The target is the bacterial large ribosomal subunit protein uL24.

Target sequence: MARKVLAKPVKMHVKKDDLVMVIRGDDKGKTGRVLEARPRENRVVVEGVNIQKRHMRPTRTNPQGGVVERPGPISASNVMLVCPHCKRPSRMRRNRTEKGPVRVCVRCGKTVD

Starting nanobody, numbered sequentially along the chain: QVQLQESGGGLVQPGGSLRLSCAASGRTFRFYAMSWFRQAPGKEREFVATAFWPPTRTFYADSVQGRFTVSRDNAKNTVYLQMNSLKPEDTAVYYCAIVEISDDGELYEYWGQGTQVTVSS

Folding the sequences together gives this model.
Amino acid sequence: MARKVLAKPVKMHVKKDDLVMVIRGDDKGKTGRVLEARPRENRVVVEGVNIQKRHMRPTRTNPQGGVVERPGPISASNVMLVCPHCKRPSRMRRNRTEKGPVRVCVRCGKTVD
Amino acid sequence: QVQLQESGGGLVQPGGSLRLSCAASGRTFRFYAMSWFRQAPGKEREFVATAFWPPTRTFYADSVQGRFTVSRDNAKNTVYLQMNSLKPEDTAVYYCAIVEISDDGELYEYWGQGTQVTVSS
């Protein structure tokens, strides 16, 4: 199924290495680190989420081949940041600073970036 | 509706230990984050510890790291807080909180009524 390809990357509420909680779909409630952000698709790859089985041919670096499980991308709208300070899944607001915009947890008010 | 019941609070001498429990009941058993917060008189409520599942992940406030241990029994829908080496600064009402996610992806937090912990000579 074709994915919508955005003309410009979107600003996403999550970044690589954030801890996130999945809020929709088969993986709802799972937490994991963001392994990859895809702003042109508004998607993320999250550790332990949307695990896809791949059949791999034997290669020089993997001569056994076989079934490999890897996380696939999911919509960024399906995840919520887990605040590193209060450890609650939370929406973020953006504040301007001298060094540019930063994310602020709406629950505890602390800067996440 | 989810209902939370904390227990295990009380009066203890400095250096002592207590174990708090929080049992969750109701129609739902989706307890993805089970947390402890505390509030001392005249202060804001503060984070103490959280246990996420799945997978199991635990986090602690710096002030309790190494002294407190959060754990959960998912079969009983219960979260525990083992508090060791207690200090007078730990005196507070301790609250249990859990996170539920609706079918629409909306997050709901539920809070218990709290249990008093007093650390005094």
């Amino acid at each position: 199924m074709a994915r919508k390809v955005l003309a410009k990357p979107v600003k996403m509420h999550v970044k690589k290495d954030d801890l996130v909680m999945v809020i929709r779909g088969d993986d709802k409630g799972k937490t994991g680190r963001v392994l990859e952000a895809r702003p042109r698709e508004n998607r993320v790859v999250v550790e332990g989420v949307n695990i896809q089985k791949r059949h791999m041919r034997p290669t020089r670096t993997n001569p056994q081949g076989g079934v490999v499980e890897r996380p696939g991308p999911i919509s960024a709208s399906n995840v919520m940041l887990v605040c590193p300070h209060c450890k609650r899944p939370s929406r973020m607001r953006r504040n301007r600073t001298e060094k540019g915009p930063v994310r602020v947890c709406v629950r505890c008010g602390k800067t996440v970036d | 509706q989810v209902q939370l019941q904390e227990s295990g609070g009380g009066l203890v001498q400095p250096g002592g230990s207590l174990r708090l429990s929080c049992a969750a009941s109701g129609r739902t058993f989706r307890f993805y984050a089970m947390s402890w917060f505390r509030q001392a008189p005249g202060k804001e409520r503060e984070f103490v510890a959280t246990a996420f599942w799945p997978p199991t992940r635990t986090f602690y406030a710096d002030s309790v790291q190494g002294r407190f241990t959060v754990s959960r029994d998912n079969a009983k829908n219960t979260v525990y807080l083992q508090m060791n080496s207690l200090k007078p600064e730990d005196t507070a009402v301790y609250y249990c909180a859990i996170v539920e996610i609706s079918d629409d992806g909306e997050l709901y937090e539920y809070w218990g009524q709290g249990t008093q912990v007093t650390v005094s000579s």

All structures and binding effects described here were predicted by a model, and none is an experimental finding.

The first mutant was I101L+S102E+D103Y, in the binder's CDR3. I101 had packed against target M21, I23 and K28, both I101 and S102 made backbone hydrogen bonds to K28, and D103 formed a salt bridge with it. Introducing these mutations decreased the predicted affinity, so they were dropped. The binder shifted, L101 lost M21 and its hydrogen bond, and Y103 only grazed K28, although E102 kept its bond. The weakened hold on K28 may explain the loss, but no single mutation could be blamed.

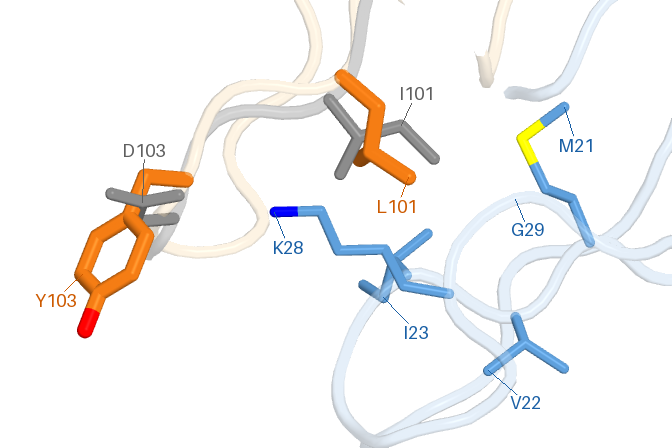
I101L and D103Y near target M21, I23 and K28, with old side chains gray, new ones orange and target residues blue. Each close-up shows one of several predicted models, with close polar atoms joined by dashes; the text follows the consensus of the predictions, so the two can differ.

F52S changed a CDR2 phenylalanine that lay against target M21, T31 and V82. The model suggested that it left affinity far lower than before. No reliable binding pose emerged, probably because a small, polar serine could not cover this largely nonpolar patch.

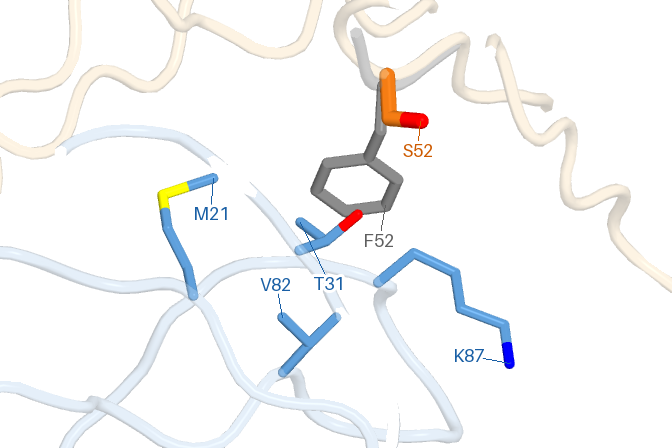
F52S overlaid on the earlier pose, with target M21, T31, V82 and K87.

D103S replaced the CDR3 aspartate paired with target K28. It rendered the binder about as potent as before in the prediction, and the starting design stayed. S103 hardly reached K28, suggesting that the salt bridge contributed little, as is common when charges can be satisfied by water instead.

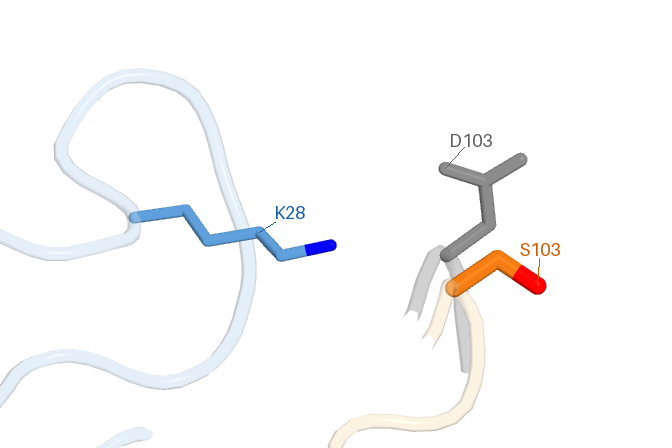
D103S beside target K28.

I101Y+D103L altered both the isoleucine on target M21, I23 and K28 and the aspartate bridging to K28. The computed verdict was strongly destabilizing for binding. The model could not place this mutant with confidence. Tyrosine may have been too large for the isoleucine's site, though the leucine's share was unknown.

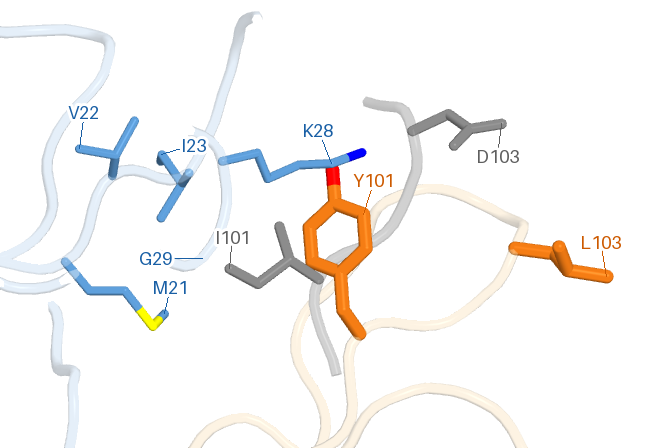
I101Y and D103L near target M21, I23 and K28.

Y32I+F52N changed the CDR1 tyrosine resting on target K28 and G29, along with the phenylalanine on target M21, T31 and V82. In silico, affinity declined sharply relative to the starting design. No dependable pose was found. As with serine, a polar residue at binder position 52 was a plausible cause, although Y32I could have contributed.

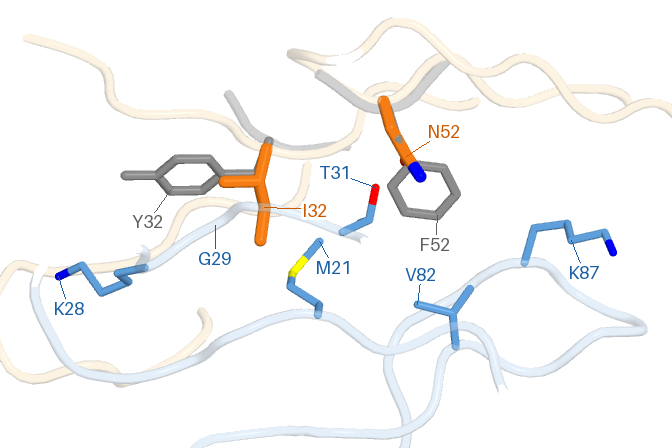
Y32I and F52N overlaid on the earlier pose, with target M21, K28, G29, T31 and V82.

Y32V+F52N replaced the same two aromatic residues, this time putting valine in place of the ring on target K28 and G29. The pair was expected to lower affinity greatly. Again the pose was uncertain. Every mutant lacking binder F52 had now fared badly, which pointed to that ring as an anchor.

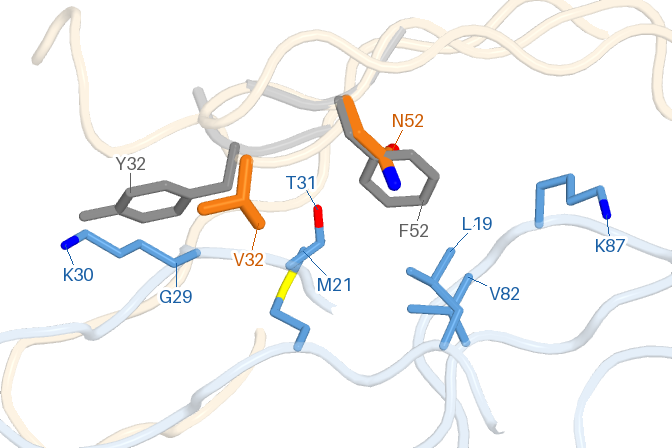
Y32V and F52N overlaid on the earlier pose, with target M21, G29, T31 and V82.

Y32N alone removed the ring from target K28 and G29. Introducing it increased the predicted affinity, and this became the best design so far. N32 made no lasting contact with the target, so the contacts did not explain the gain. The tyrosine was evidently dispensable in this background.

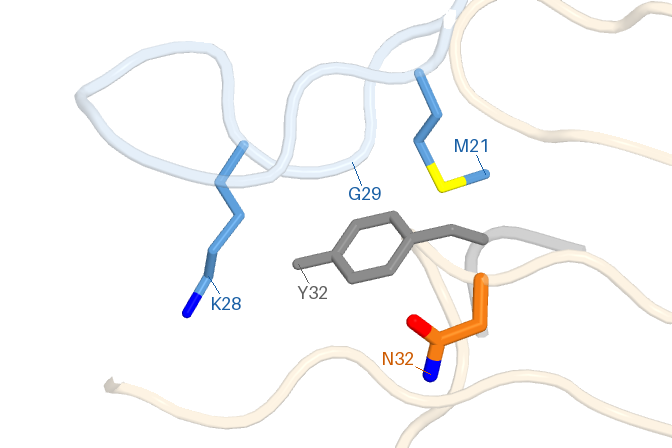
Y32N near target M21, K28 and G29.

F59Q changed a CDR2 phenylalanine packed against target L19 and K87. The model suggested that it left affinity much lower than in the Y32N design. Q59 only brushed those residues, while binder T50 lost its packing on target K87 and binder R57 its packing on target T31. A flat ring probably suited the leucine and the hydrocarbon stem of the lysine better than a flexible amide did.

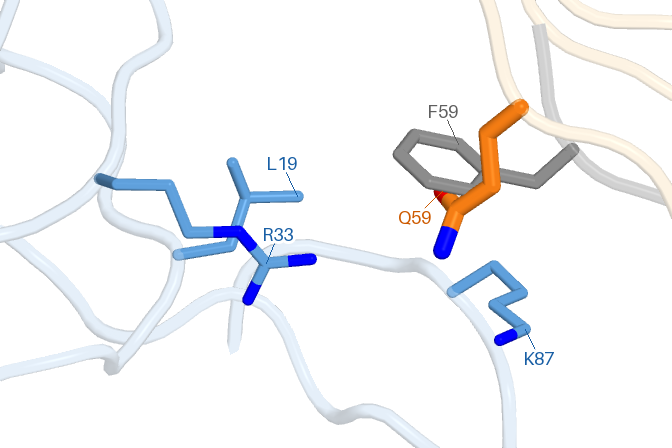
F59Q near target L19, R33 and K87.

N32Y+Y108L restored the CDR1 tyrosine and changed a CDR3 tyrosine, at two positions then lacking steady target contacts. The pair rendered the binder less potent in the prediction and was discarded. Y32 packed on target M21 and G29, and L108 made no steady contact. Binder T50, P54 and R57 lost contacts with target K87, T31 and L19, respectively. Either mutation might have unsettled CDR2 indirectly.

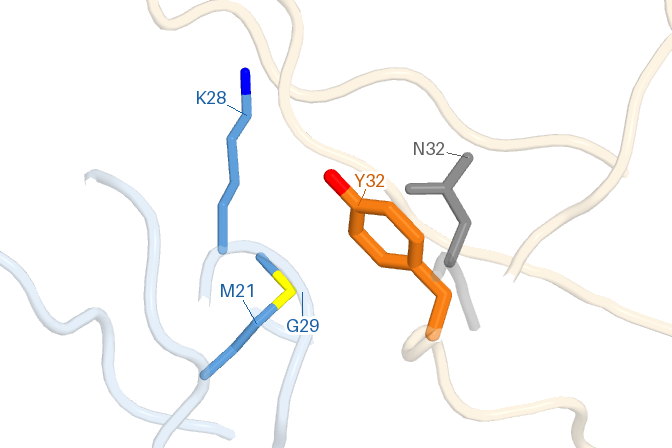
N32Y near target M21, K28 and G29.

D103Y, now on its own, replaced the salt bridge partner of target K28. The computed verdict was heavily destabilizing for binding. The pose moved, Y103 found no steady partner, binder R57 lost target L19, and binder I101 lost target I23. Since serine had been tolerated here, the ring's bulk seemed a likelier cause than the missing charge.

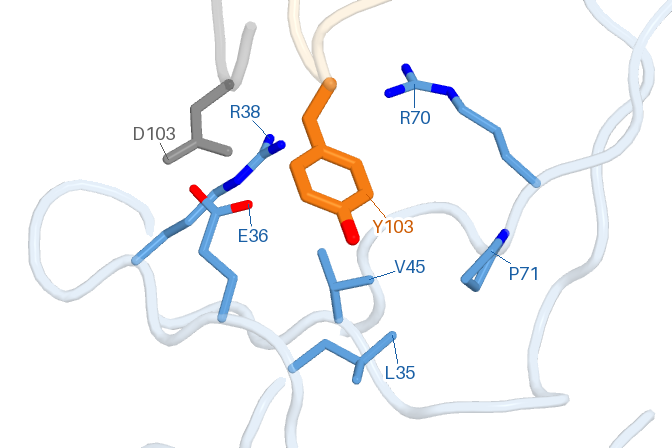
D103Y with the old binder overlaid on the new pose, near target L35, E36, R38 and R70.

F31W enlarged a CDR1 residue that had no steady hold on the target. In silico, affinity fell far below that of the best design so far. W31 made no steady contact either, yet the binder shifted. Direct contacts offered no explanation, though the larger ring may have disturbed the neighboring loops.

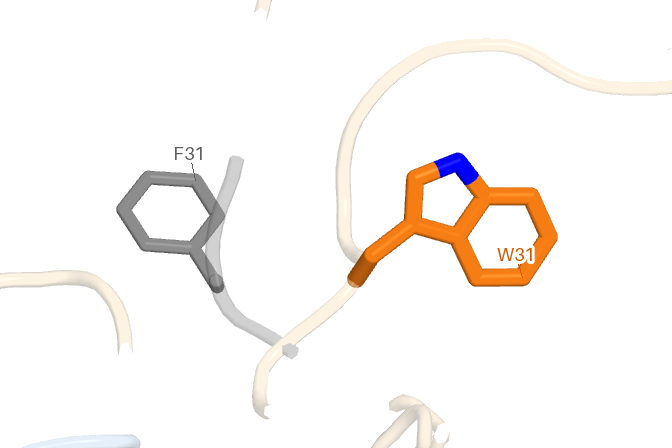
F31W with the old binder overlaid on the new pose and no target residue close enough to draw.

N32Y+T58L+L107V changed one residue in each CDR. N32 and T58 had no steady target contacts, while L107 packed on target M80 and P89. The combination was expected to raise affinity, and all three mutations were carried forward. Y32 lay against target M21, K28 and G29, V107 kept only M80, and L58 made no steady contact. Binder F52 gained packing on target K87, and binder I101 and D104 regained backbone hydrogen bonds to target K28 and R24. CDR3 may have seated better, but the credit could not be divided among the mutations.

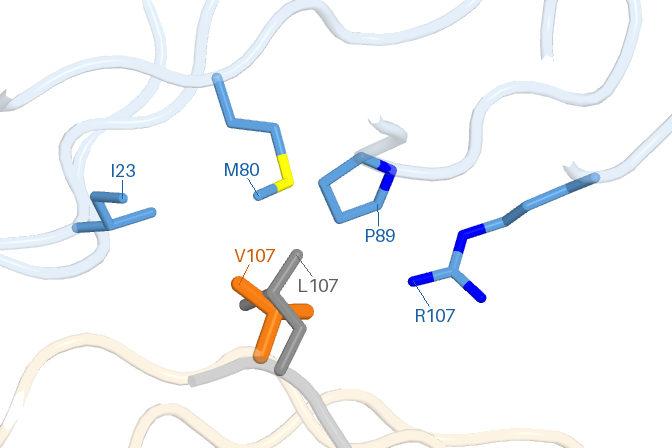
L107V near target I23, M80, P89 and R107.

P54N+Y108L changed a CDR2 proline whose backbone hydrogen-bonded to that of target T31, plus the CDR3 tyrosine with no steady target contact. Introducing them decreased the predicted affinity greatly. The pose moved, neither new residue held the target, binder F52 lost target K87, and binder D103 lost its salt bridge. Both mutants carrying Y108L had lost ground, hinting that this tyrosine supported the binder's own structure, although it was never changed alone.

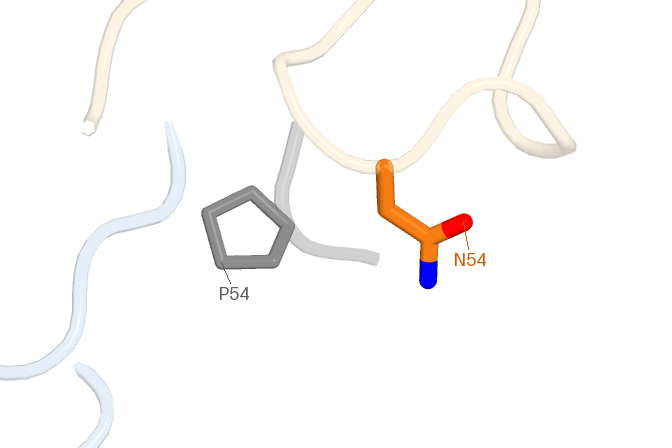
P54N with the old binder overlaid on the new pose and no target residue close enough to draw.

Y32W+F59W+D103E enlarged three binder residues. Y32 had touched target M21, K28 and G29, F59 had touched L19 and K87, and D103 had paired with K28. The model suggested that these mutations left affinity far lower than before. It gave no trustworthy pose. Each mutation preserved the residue's chemical class, so crowding was a reasonable guess, though its location was unclear.

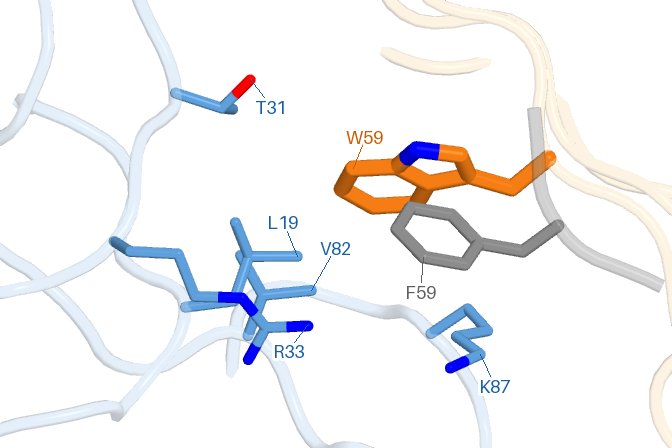
F59W near target L19, T31, R33, V82 and K87.

F31V+P54N shrank the CDR1 phenylalanine that lacked steady target contacts and again replaced the proline bonded to target T31. The pair rendered the binder more potent in the prediction and gave a new best design so far. N54 kept the backbone hydrogen bond and added packing on target K30, while V31 made no steady contact. Binder W53 gained target G29, although F52 lost target K87. CDR2 may have settled closer to the target strand from G29 to T31. Because P54N had fared badly alongside Y108L, its value seemed to depend on the accompanying mutation.

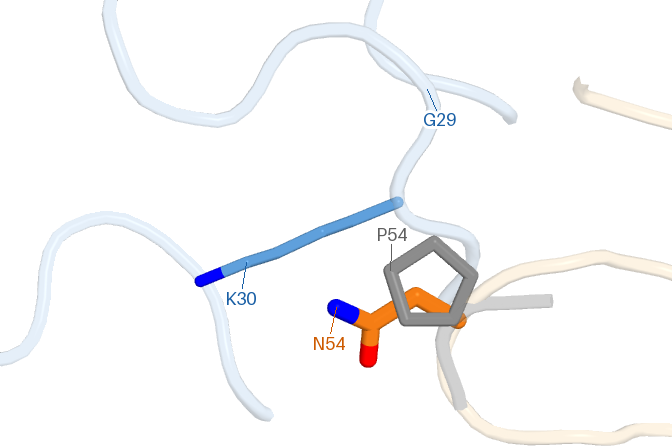
P54N beside target G29 and K30.

I101A+S102R+V107L returned to CDR3. I101 had packed on target M21, I23 and K28, it and S102 made backbone hydrogen bonds to K28, and V107 touched target M80. The computed verdict was destabilizing for binding, and the mutations were dropped. A101 kept only packing on K28, and R102 scarcely touched it. L107 reached target I23, M80 and P89, but binder D104 lost its bond to target R24 and binder W111 lost target R88. The leucine's extra packing apparently could not offset these losses, and arginine may also have been unwelcome beside a lysine.

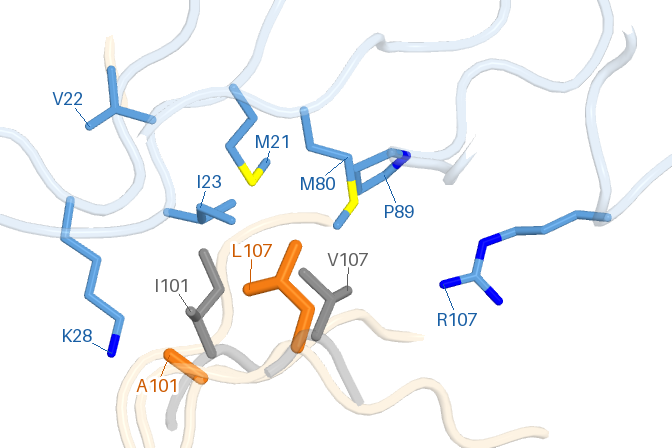
I101A and V107L near target M21, I23, K28, M80 and P89.

T50N changed a CDR2 threonine packed against target K87. In silico, affinity declined relative to the best design so far. N50 still touched K87, but binder W53 lost target G29 and binder W111 lost target R88. Threonine's branched shape, which suits a beta strand, may have helped position the surrounding residues.

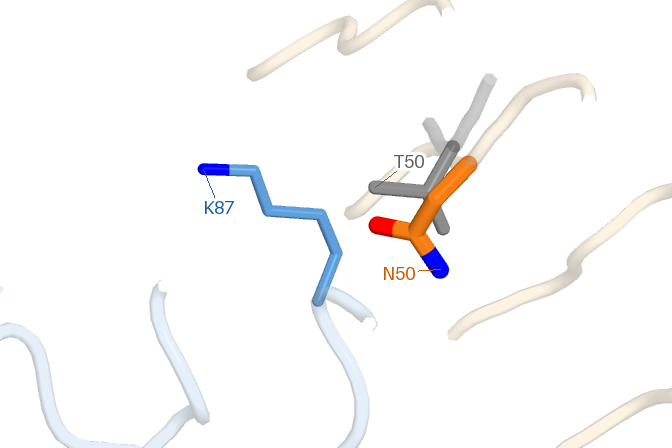
T50N beside target K87.

The best design overall was therefore the one reached with F31V+P54N. It carried F31V+P54N+T58L+L107V relative to the start, with Y32 restored. Its predicted binding was far better than the starting design's, and its interface was modelled with confidence.

Final sequence: QVQLQESGGGLVQPGGSLRLSCAASGRTFRVYAMSWFRQAPGKEREFVATAFWNPTRLFYADSVQGRFTVSRDNAKNTVYLQMNSLKPEDTAVYYCAIVEISDDGEVYEYWGQGTQVTVSS

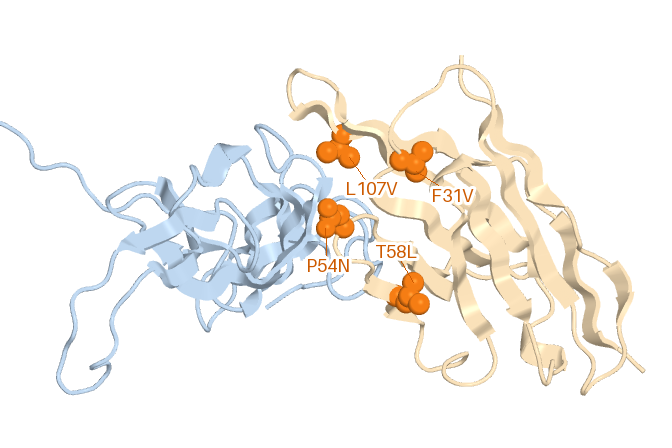
The final complex, with the target pale blue, the binder pale orange and side chains that differ from the start as orange spheres.

Overall, the predictions favored nonpolar cover for the target's strands. That meant phenylalanine at binder position 52 over target M21, T31 and V82, phenylalanine at 59 over L19 and K87, and a medium-sized hydrophobic residue, isoleucine, at 101 over M21, I23 and K28. Threonine was preferred to asparagine at 50. Backbone hydrogen bonds joined binder N54 to target T31, binder I101 and S102 to target K28, and binder D104 to target R24. Binder R57 on target L19 and T31, framework F37, F47 and W111 around target C86 to R88, and the salt bridges from binder E109 to target R88 and R107 completed much of the interface, though none was tested by mutation.

The predictions allowed more freedom at binder position 32, where tyrosine or asparagine could serve depending on the background, and at 103, where a small polar residue sufficed. They disfavored polar replacements for F52 or F59, tyrosine at 103, tryptophan at 31 and, less certainly, replacing I101 or Y108. Residues with no steady target contact could still change the modelled binding, so the favored mutations were best kept in the combinations in which they were tested.